# Design review: a minibinder against RelE

The target is the addiction module toxin RelE.

Target sequence: MSKQKYESEFHPKFFDTLDDATDHMTEEEFSMFYELFEHERKILEKNPYNNSRECKYGILREKGFRTMTFHSKLPKNGTGDMRIIFEVNEETKIVFYFAVGKRINERPRPADDIYSKAENMLKESQWNNN

Starting binder sequence: MIKKGIIIVYLKYKGKNYKGIVYQRGNPLYPMSPRELEKMIEEDFDIVIEDENGSTDNIPLEELKELALEEALDYLESLLR

Computed backbone of the complex, before any changes:
């Protein structure tokens, strides 16, 4: 049994973003994705800072969100196609998972890019008391 | 002398495809720690952008260089895992 430094909590719509990101997958593809996703999530729970970066732009940056890059399938080739968007509460030792999805690194940024989805989700959900 | 880190990235900007050639300045940091990666800034790289024909002329450089840097950093992060 491994020890974890951080606990996980999930935004109410987090699993909707996971479903959206994986709805095209076969059962075999999803099984591989989920195994990779769980592996990355456990890495974040051990140390959420060493395996992620601060979000650089917009309301996600302003609100202090972090992002972690990972691959949705094996073998791992090139840049990971997926992102986990989360924040860390150091007082409670909680990694709070906000969204997960595919990065479409284009300009102008498409609406299905994970950062676009997360920004819209934040504006609509008002999950904090701001 | 150690080999320089050269990262090739493929970019789409306003529906057009570009190739970014990202050179790490100084000694390449392969492998590097996650903390070293998080501290890297644009000044740590030289970035050349080519259009589909290999031309560097009349390219909207500022946004393309930002995009290339972003992709290169994501690539380096992917290599750490």
């Amino acid at each position: 049994m491994s020890k974890q430094k951080y606990e996980s909590e999930f935004h109410p719509k987090f699993f909707d973003t996971l479903d959206d990101a994986t709805d095209h997958m076969t059962e075999e593809e999803f099984s591989m994705f989920y195994e990779l996703f769980e592996h990355e999530r456990k890495i974040l729970e051990k140390n959420p800072y060493n395996n992620s970066r601060e979000c650089k732009y917009g309301i996600l940056r302003e609100k202090g969100f972090r992002t972690m890059t990972f691959h949705s399938k094996l073998p791992k080739n090139g840049t990971g196609d997926m992102r986990i968007i989360f924040e860390v509460n150091e007082e409670t030792k909680i990694v709070f998972y906000f969204a997960v999805g595919k990065r479409i690194n284009e300009r102008p940024r498409p609406a299905d890019d994970i950062y676009s989805k997360a920004e819209n989700m934040l504006k609509e959900s008002q999950w904090n008391n701001n | 002398m150690i080999k320089k880190g050269i990262i090739i990235v493929y970019l789409k900007y306003k529906g057009k495809n570009y190739k970014g050639i990202v050179y790490q300045r100084g000694n390449p940091l392969y492998p590097m720690s996650p903390r070293e990666l998080e501290k890297m800034i644009e000044e740590d790289f030289d970035i050349v952008i080519e259009d589909e024909n290999g031309s560097t002329d009349n390219i909207p450089l500022e946004e393309l260089k930002e995009l290339a840097l972003e992709e290169a950093l994501d690539y380096l992060e992917s290599l750490l895992r």

All structures and effects on binding described here are computed predictions, not measurements.

## Proline 34 to valine, glutamate 77 to glutamine, arginine 81 to tyrosine

In the starting binder, the first baseline, Pro34 rests against target Asn50, while Glu77 and Arg81 form salt bridges with target Arg53 and Glu40, respectively. The variant ranks lower and has no reliable pose. Removing both charges may be responsible, but no mutation is isolated.

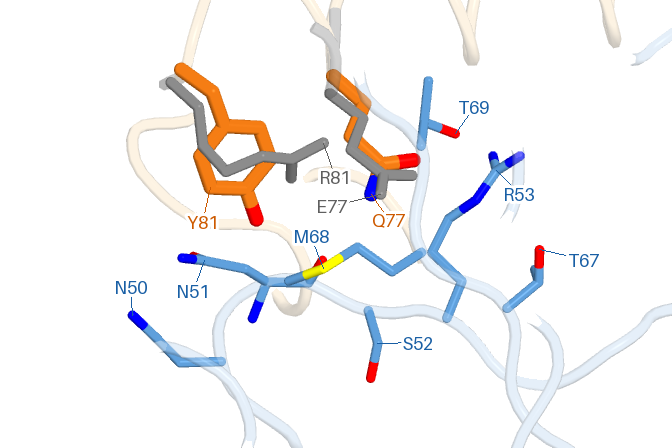
Arginine 81 to tyrosine and glutamate 77 to glutamine near target Arg53 and Thr69, with old side chains gray, new ones orange and target residues blue. Each close-up shows one of several predicted models, with close polar atoms joined by dashes; the description keeps to bonds found in a majority of the models.

## Glutamate 70 to serine, aspartate 74 to threonine

On the binder's second helix, Glu70 pairs with target Arg103 and Arg107, and Asp74 with target Arg53 and Arg83. These mutations are predicted to destabilize the complex severely. No dependable pose emerges, plausibly because small neutral groups cannot balance this cluster of arginines.

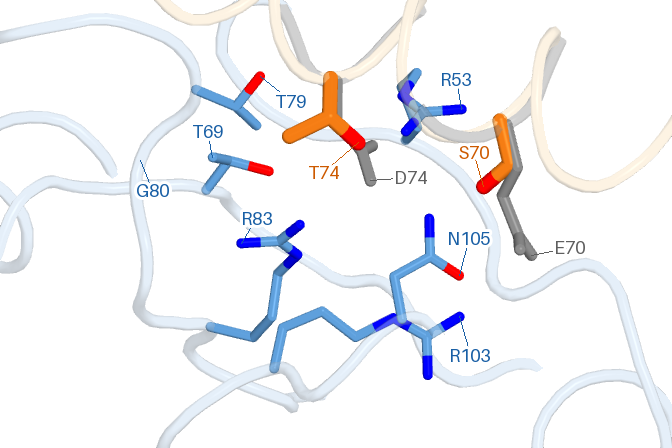
Aspartate 74 to threonine and glutamate 70 to serine, overlaid on the baseline pose near target Arg53, Arg83 and Arg103.

## Arginine 35 to glutamate

Arg35, on the binder's first helix, has no persistent target contact. The ranking is essentially unchanged, and the baseline stays. Glu35 gains a salt bridge to target Arg66 as binder Glu38 loses its own, suggesting that one acid merely replaces another.

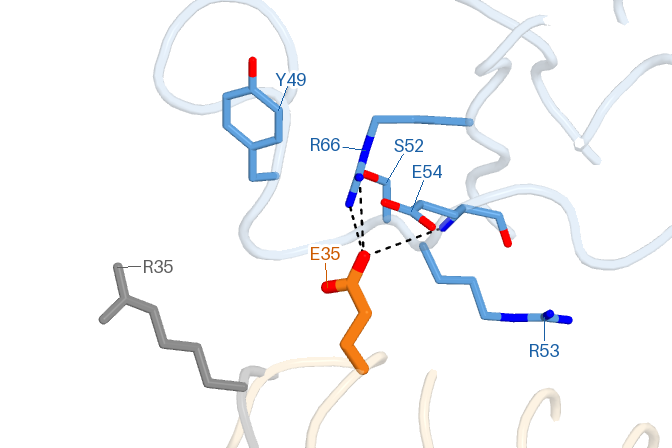
Arginine 35 to glutamate near target Glu54 and Arg66, with the old binder overlaid on the new pose.

## Lysine 12 to aspartate, lysine 14 to tryptophan, leucine 67 to valine

Binder Lys12, on the first strand, and Lys14, just beyond it, form backbone hydrogen bonds with target Arg107. Binder Leu67 lies against target Asn105 and Arg107. This variant ranks far lower, with its placement uncertain. All three positions meet one target loop, whose fit may be disturbed.

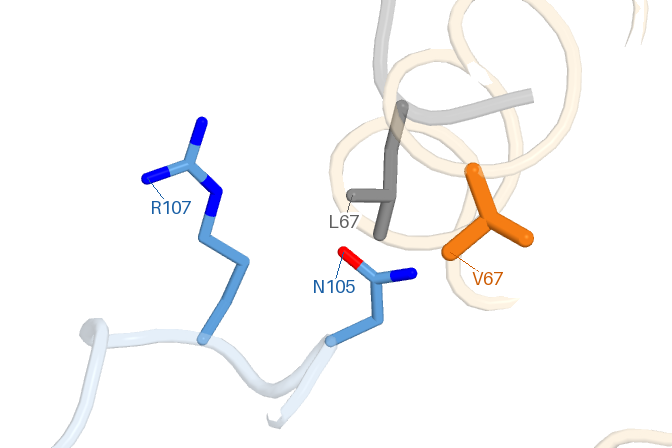
Leucine 67 to valine beside target Asn105 and Arg107.

## Serine 78 to aspartate

Ser78, late in the binder's second helix, hydrogen-bonds to the backbone of target Gly80. Strong destabilization is predicted, and no trustworthy pose remains. A larger, charged group that cannot donate a hydrogen bond probably fits poorly against this backbone.

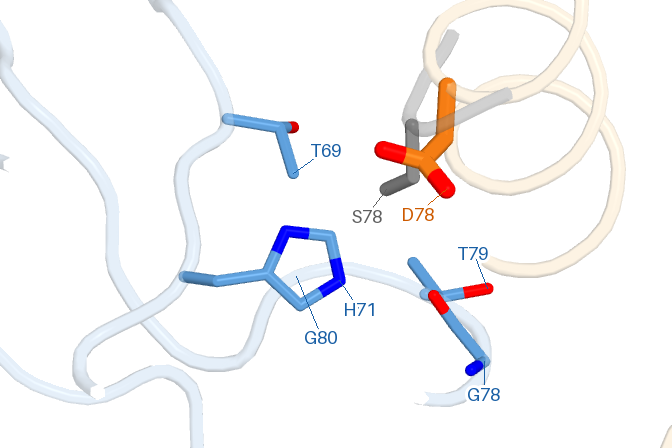
Serine 78 to aspartate near target Thr79 and Gly80.

## Lysine 12 to isoleucine, glutamate 70 to histidine, aspartate 74 to isoleucine

Binder Lys12 touches target Glu106, while binder Glu70 and Asp74 engage the arginine cluster. The variant falls far lower in rank and cannot be placed reliably. Loss of the acids is again a likely cause, though position 12 may contribute.

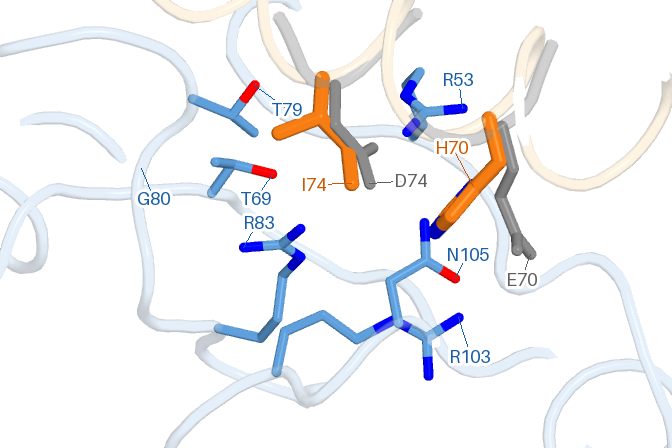
Aspartate 74 to isoleucine and glutamate 70 to histidine, overlaid on the baseline pose near target Arg53, Arg83 and Arg103.

## Proline 34 to alanine

Pro34, in the binder's first helix, touches target Asn50. Alanine is predicted to stabilize the complex and enters the baseline. It forms a backbone hydrogen bond with target Asn50 and nestles against Asn51 and Ser52. The gain plausibly comes from the backbone NH that proline lacks. Binder Arg35 and Glu70 also reach target Tyr49 and Tyr57, respectively.

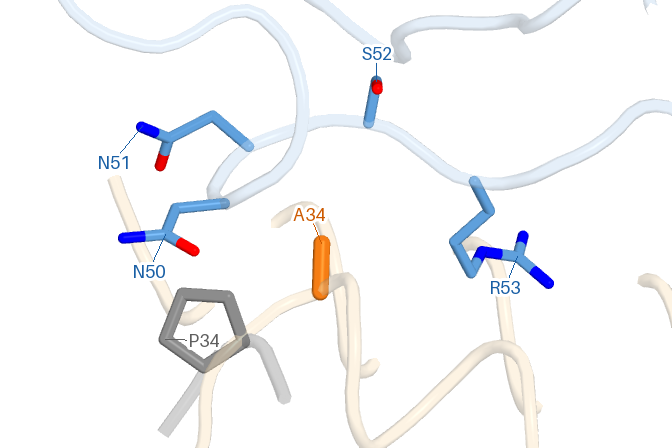
Proline 34 to alanine beside target Asn50, Asn51 and Ser52.

## Tyrosine 75 to glutamine

Binder Tyr75, on the second helix, covers target Gly78 and Thr79. With glutamine, the design ranks much lower. Gln75 only grazes Thr79, and binder Glu70 loses target Tyr57. The exposed glycine loop seems to favor a broad ring over a flexible polar chain.

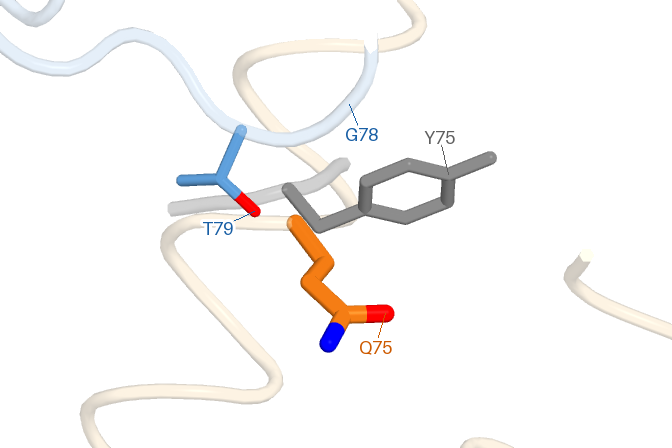
Tyrosine 75 to glutamine beside target Gly78 and Thr79.

## Glutamate 38 to glutamine, glutamate 70 to aspartate, serine 78 to isoleucine

Binder Glu38 pairs with target Arg66, Glu70 with target Arg103 and Arg107, and Ser78 bonds to target Gly80. The combination is predicted to destabilize the complex greatly and yields no credible pose. Lost charge, shorter reach and crowding at position 78 could each matter.

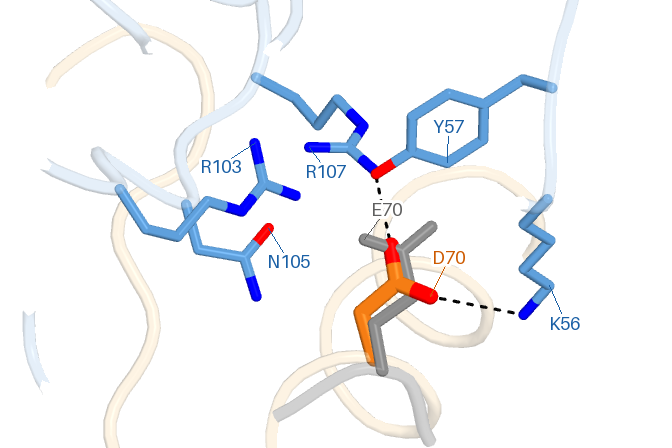
Glutamate 70 to aspartate near target Tyr57, Arg103 and Arg107.

## Arginine 35 to glutamate, alongside Ala34

Binder Arg35 now leans on target Tyr49. On this baseline, the mutation ranks lower. Glu35 finds no lasting partner, and binder Ala34 and Glu38 shed some contacts. The earlier neutral swap probably costs more now that arginine has a contact to lose.

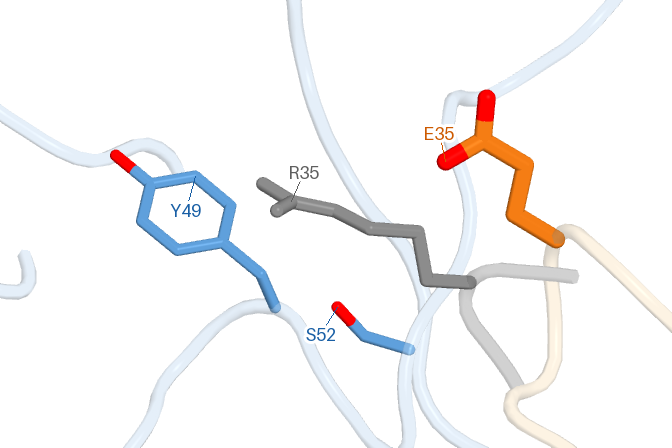
Arginine 35 to glutamate near target Tyr49 and Ser52.

## Arginine 81 to glutamine

The binder's terminal Arg81 pairs with target Glu40 and hydrogen-bonds to the backbones of target Asn51 and Thr69. Glutamine is predicted to destabilize the complex. It only brushes target Glu40, Asn51 and Lys76, suggesting that this site needs a positive charge.

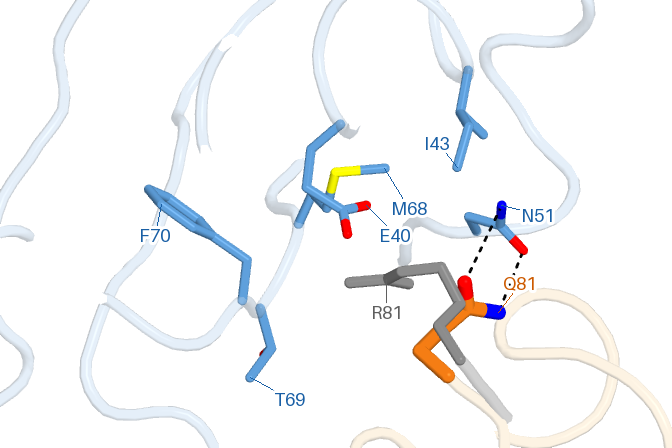
Arginine 81 to glutamine near target Glu40, Asn51 and Thr69.

## Tyrosine 30 to methionine, leucine 67 to tyrosine

Binder Tyr30 sits in a loop without steady target contact, while Leu67, on the second helix, touches target Asn105 and Arg107. The variant ranks higher, and both mutations join the baseline. Tyr67 lies along target Asn105, Glu106 and Arg107, hydrogen-bonding to the first two, and binder Glu71 takes over target Arg103 from Glu70. Met30 makes no lasting contact, so Tyr67 is the likelier contributor, although it is not tested alone.

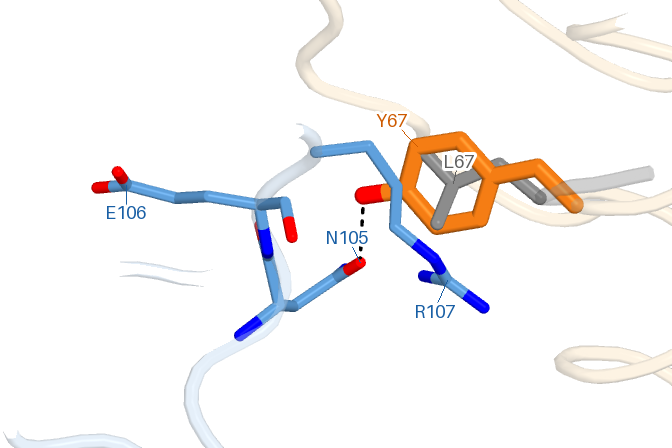
Leucine 67 to tyrosine beside target Asn105, Glu106 and Arg107.

## Glutamate 38 to lysine, tyrosine 67 to phenylalanine, leucine 73 to isoleucine

Binder Glu38 pairs with target Arg66, Tyr67 bonds to target Asn105 and Glu106, and Leu73 skims target Arg53. Together the mutations rank lower. Ile73 packs against Arg53, but Lys38 disengages, and Phe67 keeps its packing without the hydrogen bonds. Either the charge reversal or the missing hydroxyl could explain the drop.

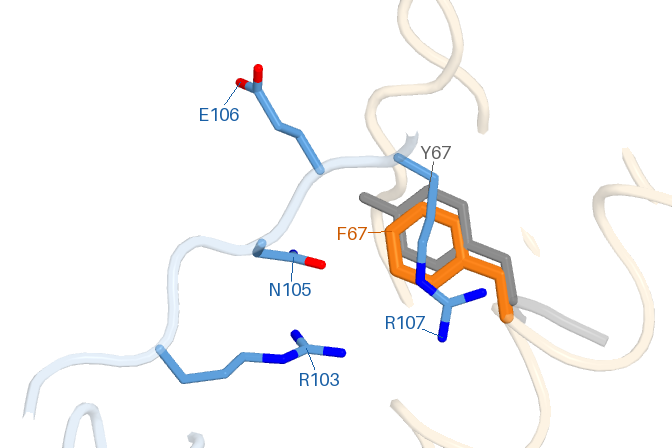
Tyrosine 67 to phenylalanine beside target Asn105, Glu106 and Arg107.

## Leucine 73 to glutamate

Leu73, on the binder's second helix, scarcely reaches target Arg53. Predicted stability stays about level, so the baseline keeps leucine. Glu73 forms salt bridges with target Arg53 and Lys56, whose benefit may be offset by the cost of stripping water from the charges.

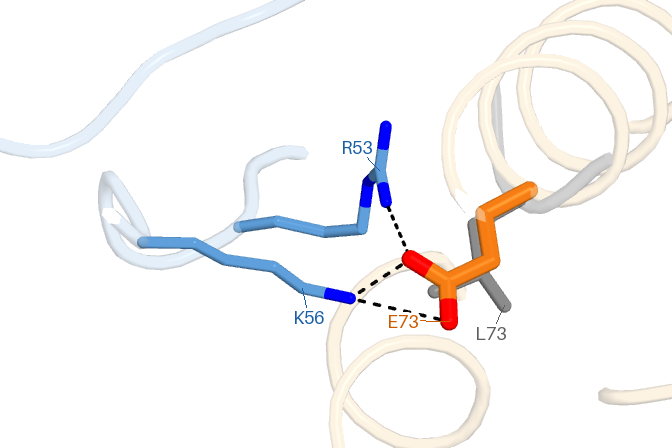
Leucine 73 to glutamate near target Arg53 and Lys56.

## Lysine 12 to leucine, tyrosine 75 to phenylalanine, arginine 81 to lysine

In this baseline, binder Lys12 pairs with target Glu106, Tyr75 rests on target Gly78, and Arg81 pairs with target Glu40. The set is predicted to stabilize the complex, and all three are carried forward. Leu12 loses the salt bridge but keeps its packing and backbone bond, and Phe75 still covers Gly78. Lys81 retains Glu40 and adds hydrogen bonds to the backbones of target Asn51 and Thr69. Those bonds may help, but the credit cannot be divided.

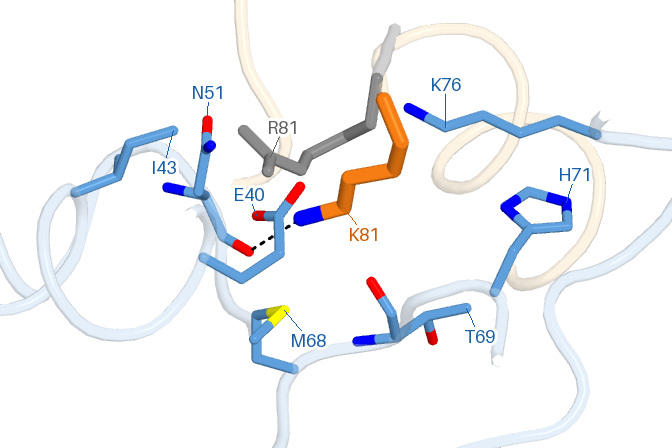
Arginine 81 to lysine near target Glu40, Asn51 and Thr69.

## Valine 9 to lysine, tyrosine 10 to glutamate, leucine 73 to glutamate

On the binder's first strand, Val9 has no regular target partner, and Tyr10 bonds through its backbone to target Asn105. Binder Leu73 grazes target Arg53. The result is a lower ranking. Glu10 keeps the bond and Glu73 again pairs with target Arg53 and Lys56, so the contacts do not explain the loss. The new charges may unsettle the binder's own strand.

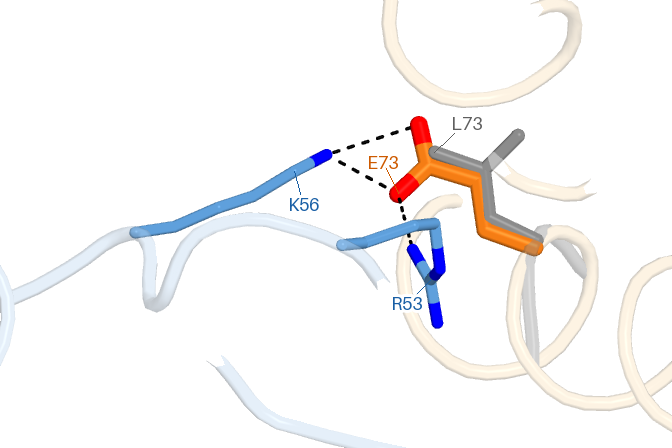
Leucine 73 to glutamate beside target Arg53 and Lys56.

## Tyrosine 67 to leucine, leucine 73 to isoleucine, aspartate 74 to glutamate

Binder Tyr67 bonds to the target's Asn105 loop, Leu73 lightly touches target Arg53, and Asp74 bridges target Arg53 and Arg83. This variant ranks far lower, with no reliable pose. Losing tyrosine's hydrogen bonds or lengthening the acid could be responsible, but neither is isolated.

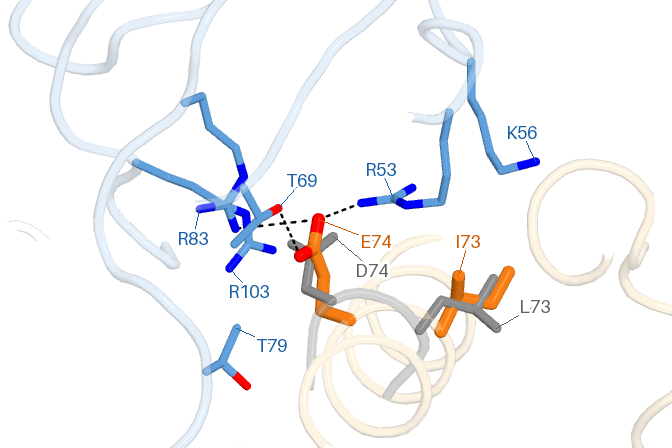
Aspartate 74 to glutamate and leucine 73 to isoleucine near target Arg53 and Arg83.

## The final design and what RelE favors

The best design ranks far higher than the start. It combines lysine 12 to leucine, tyrosine 30 to methionine, proline 34 to alanine, leucine 67 to tyrosine, tyrosine 75 to phenylalanine and arginine 81 to lysine.

Final binder sequence: MIKKGIIIVYLLYKGKNYKGIVYQRGNPLMPMSARELEKMIEEDFDIVIEDENGSTDNIPLEELKEYALEEALDFLESLLK

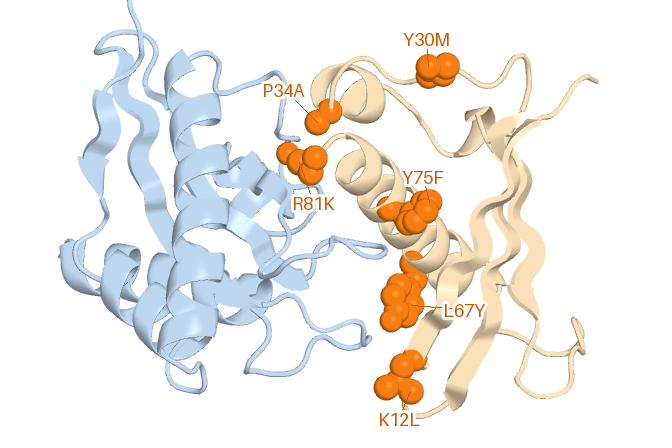
The final complex, with the target pale blue, the binder pale orange and side chains that differ from the start as orange spheres.

The predictions favor acids facing RelE's arginines: binder Glu38 at target Arg66, Glu71 at Arg103, Asp74 at Arg53 and Arg83, and Glu77 at Arg53. Binder Glu70 has no steady contact in the final model, though every variant replacing it, always alongside other mutations, ranks far lower.

They also favor a close fit to the target's backbone. On the binder, that means alanine at 34, tyrosine at 67, an aromatic ring at 75, a small hydrogen-bond donor at 78, and backbone pairing from 12 and 14 to target Arg107. Position 81 needs a positive side chain that reaches target Glu40.

The predictions argue against aspartate at binder position 78, glutamine at 75 or 81, glutamate at 35 once Ala34 is present, and combinations that replace Asp74. An extra salt bridge, as at 73, is not by itself enough to improve predicted binding.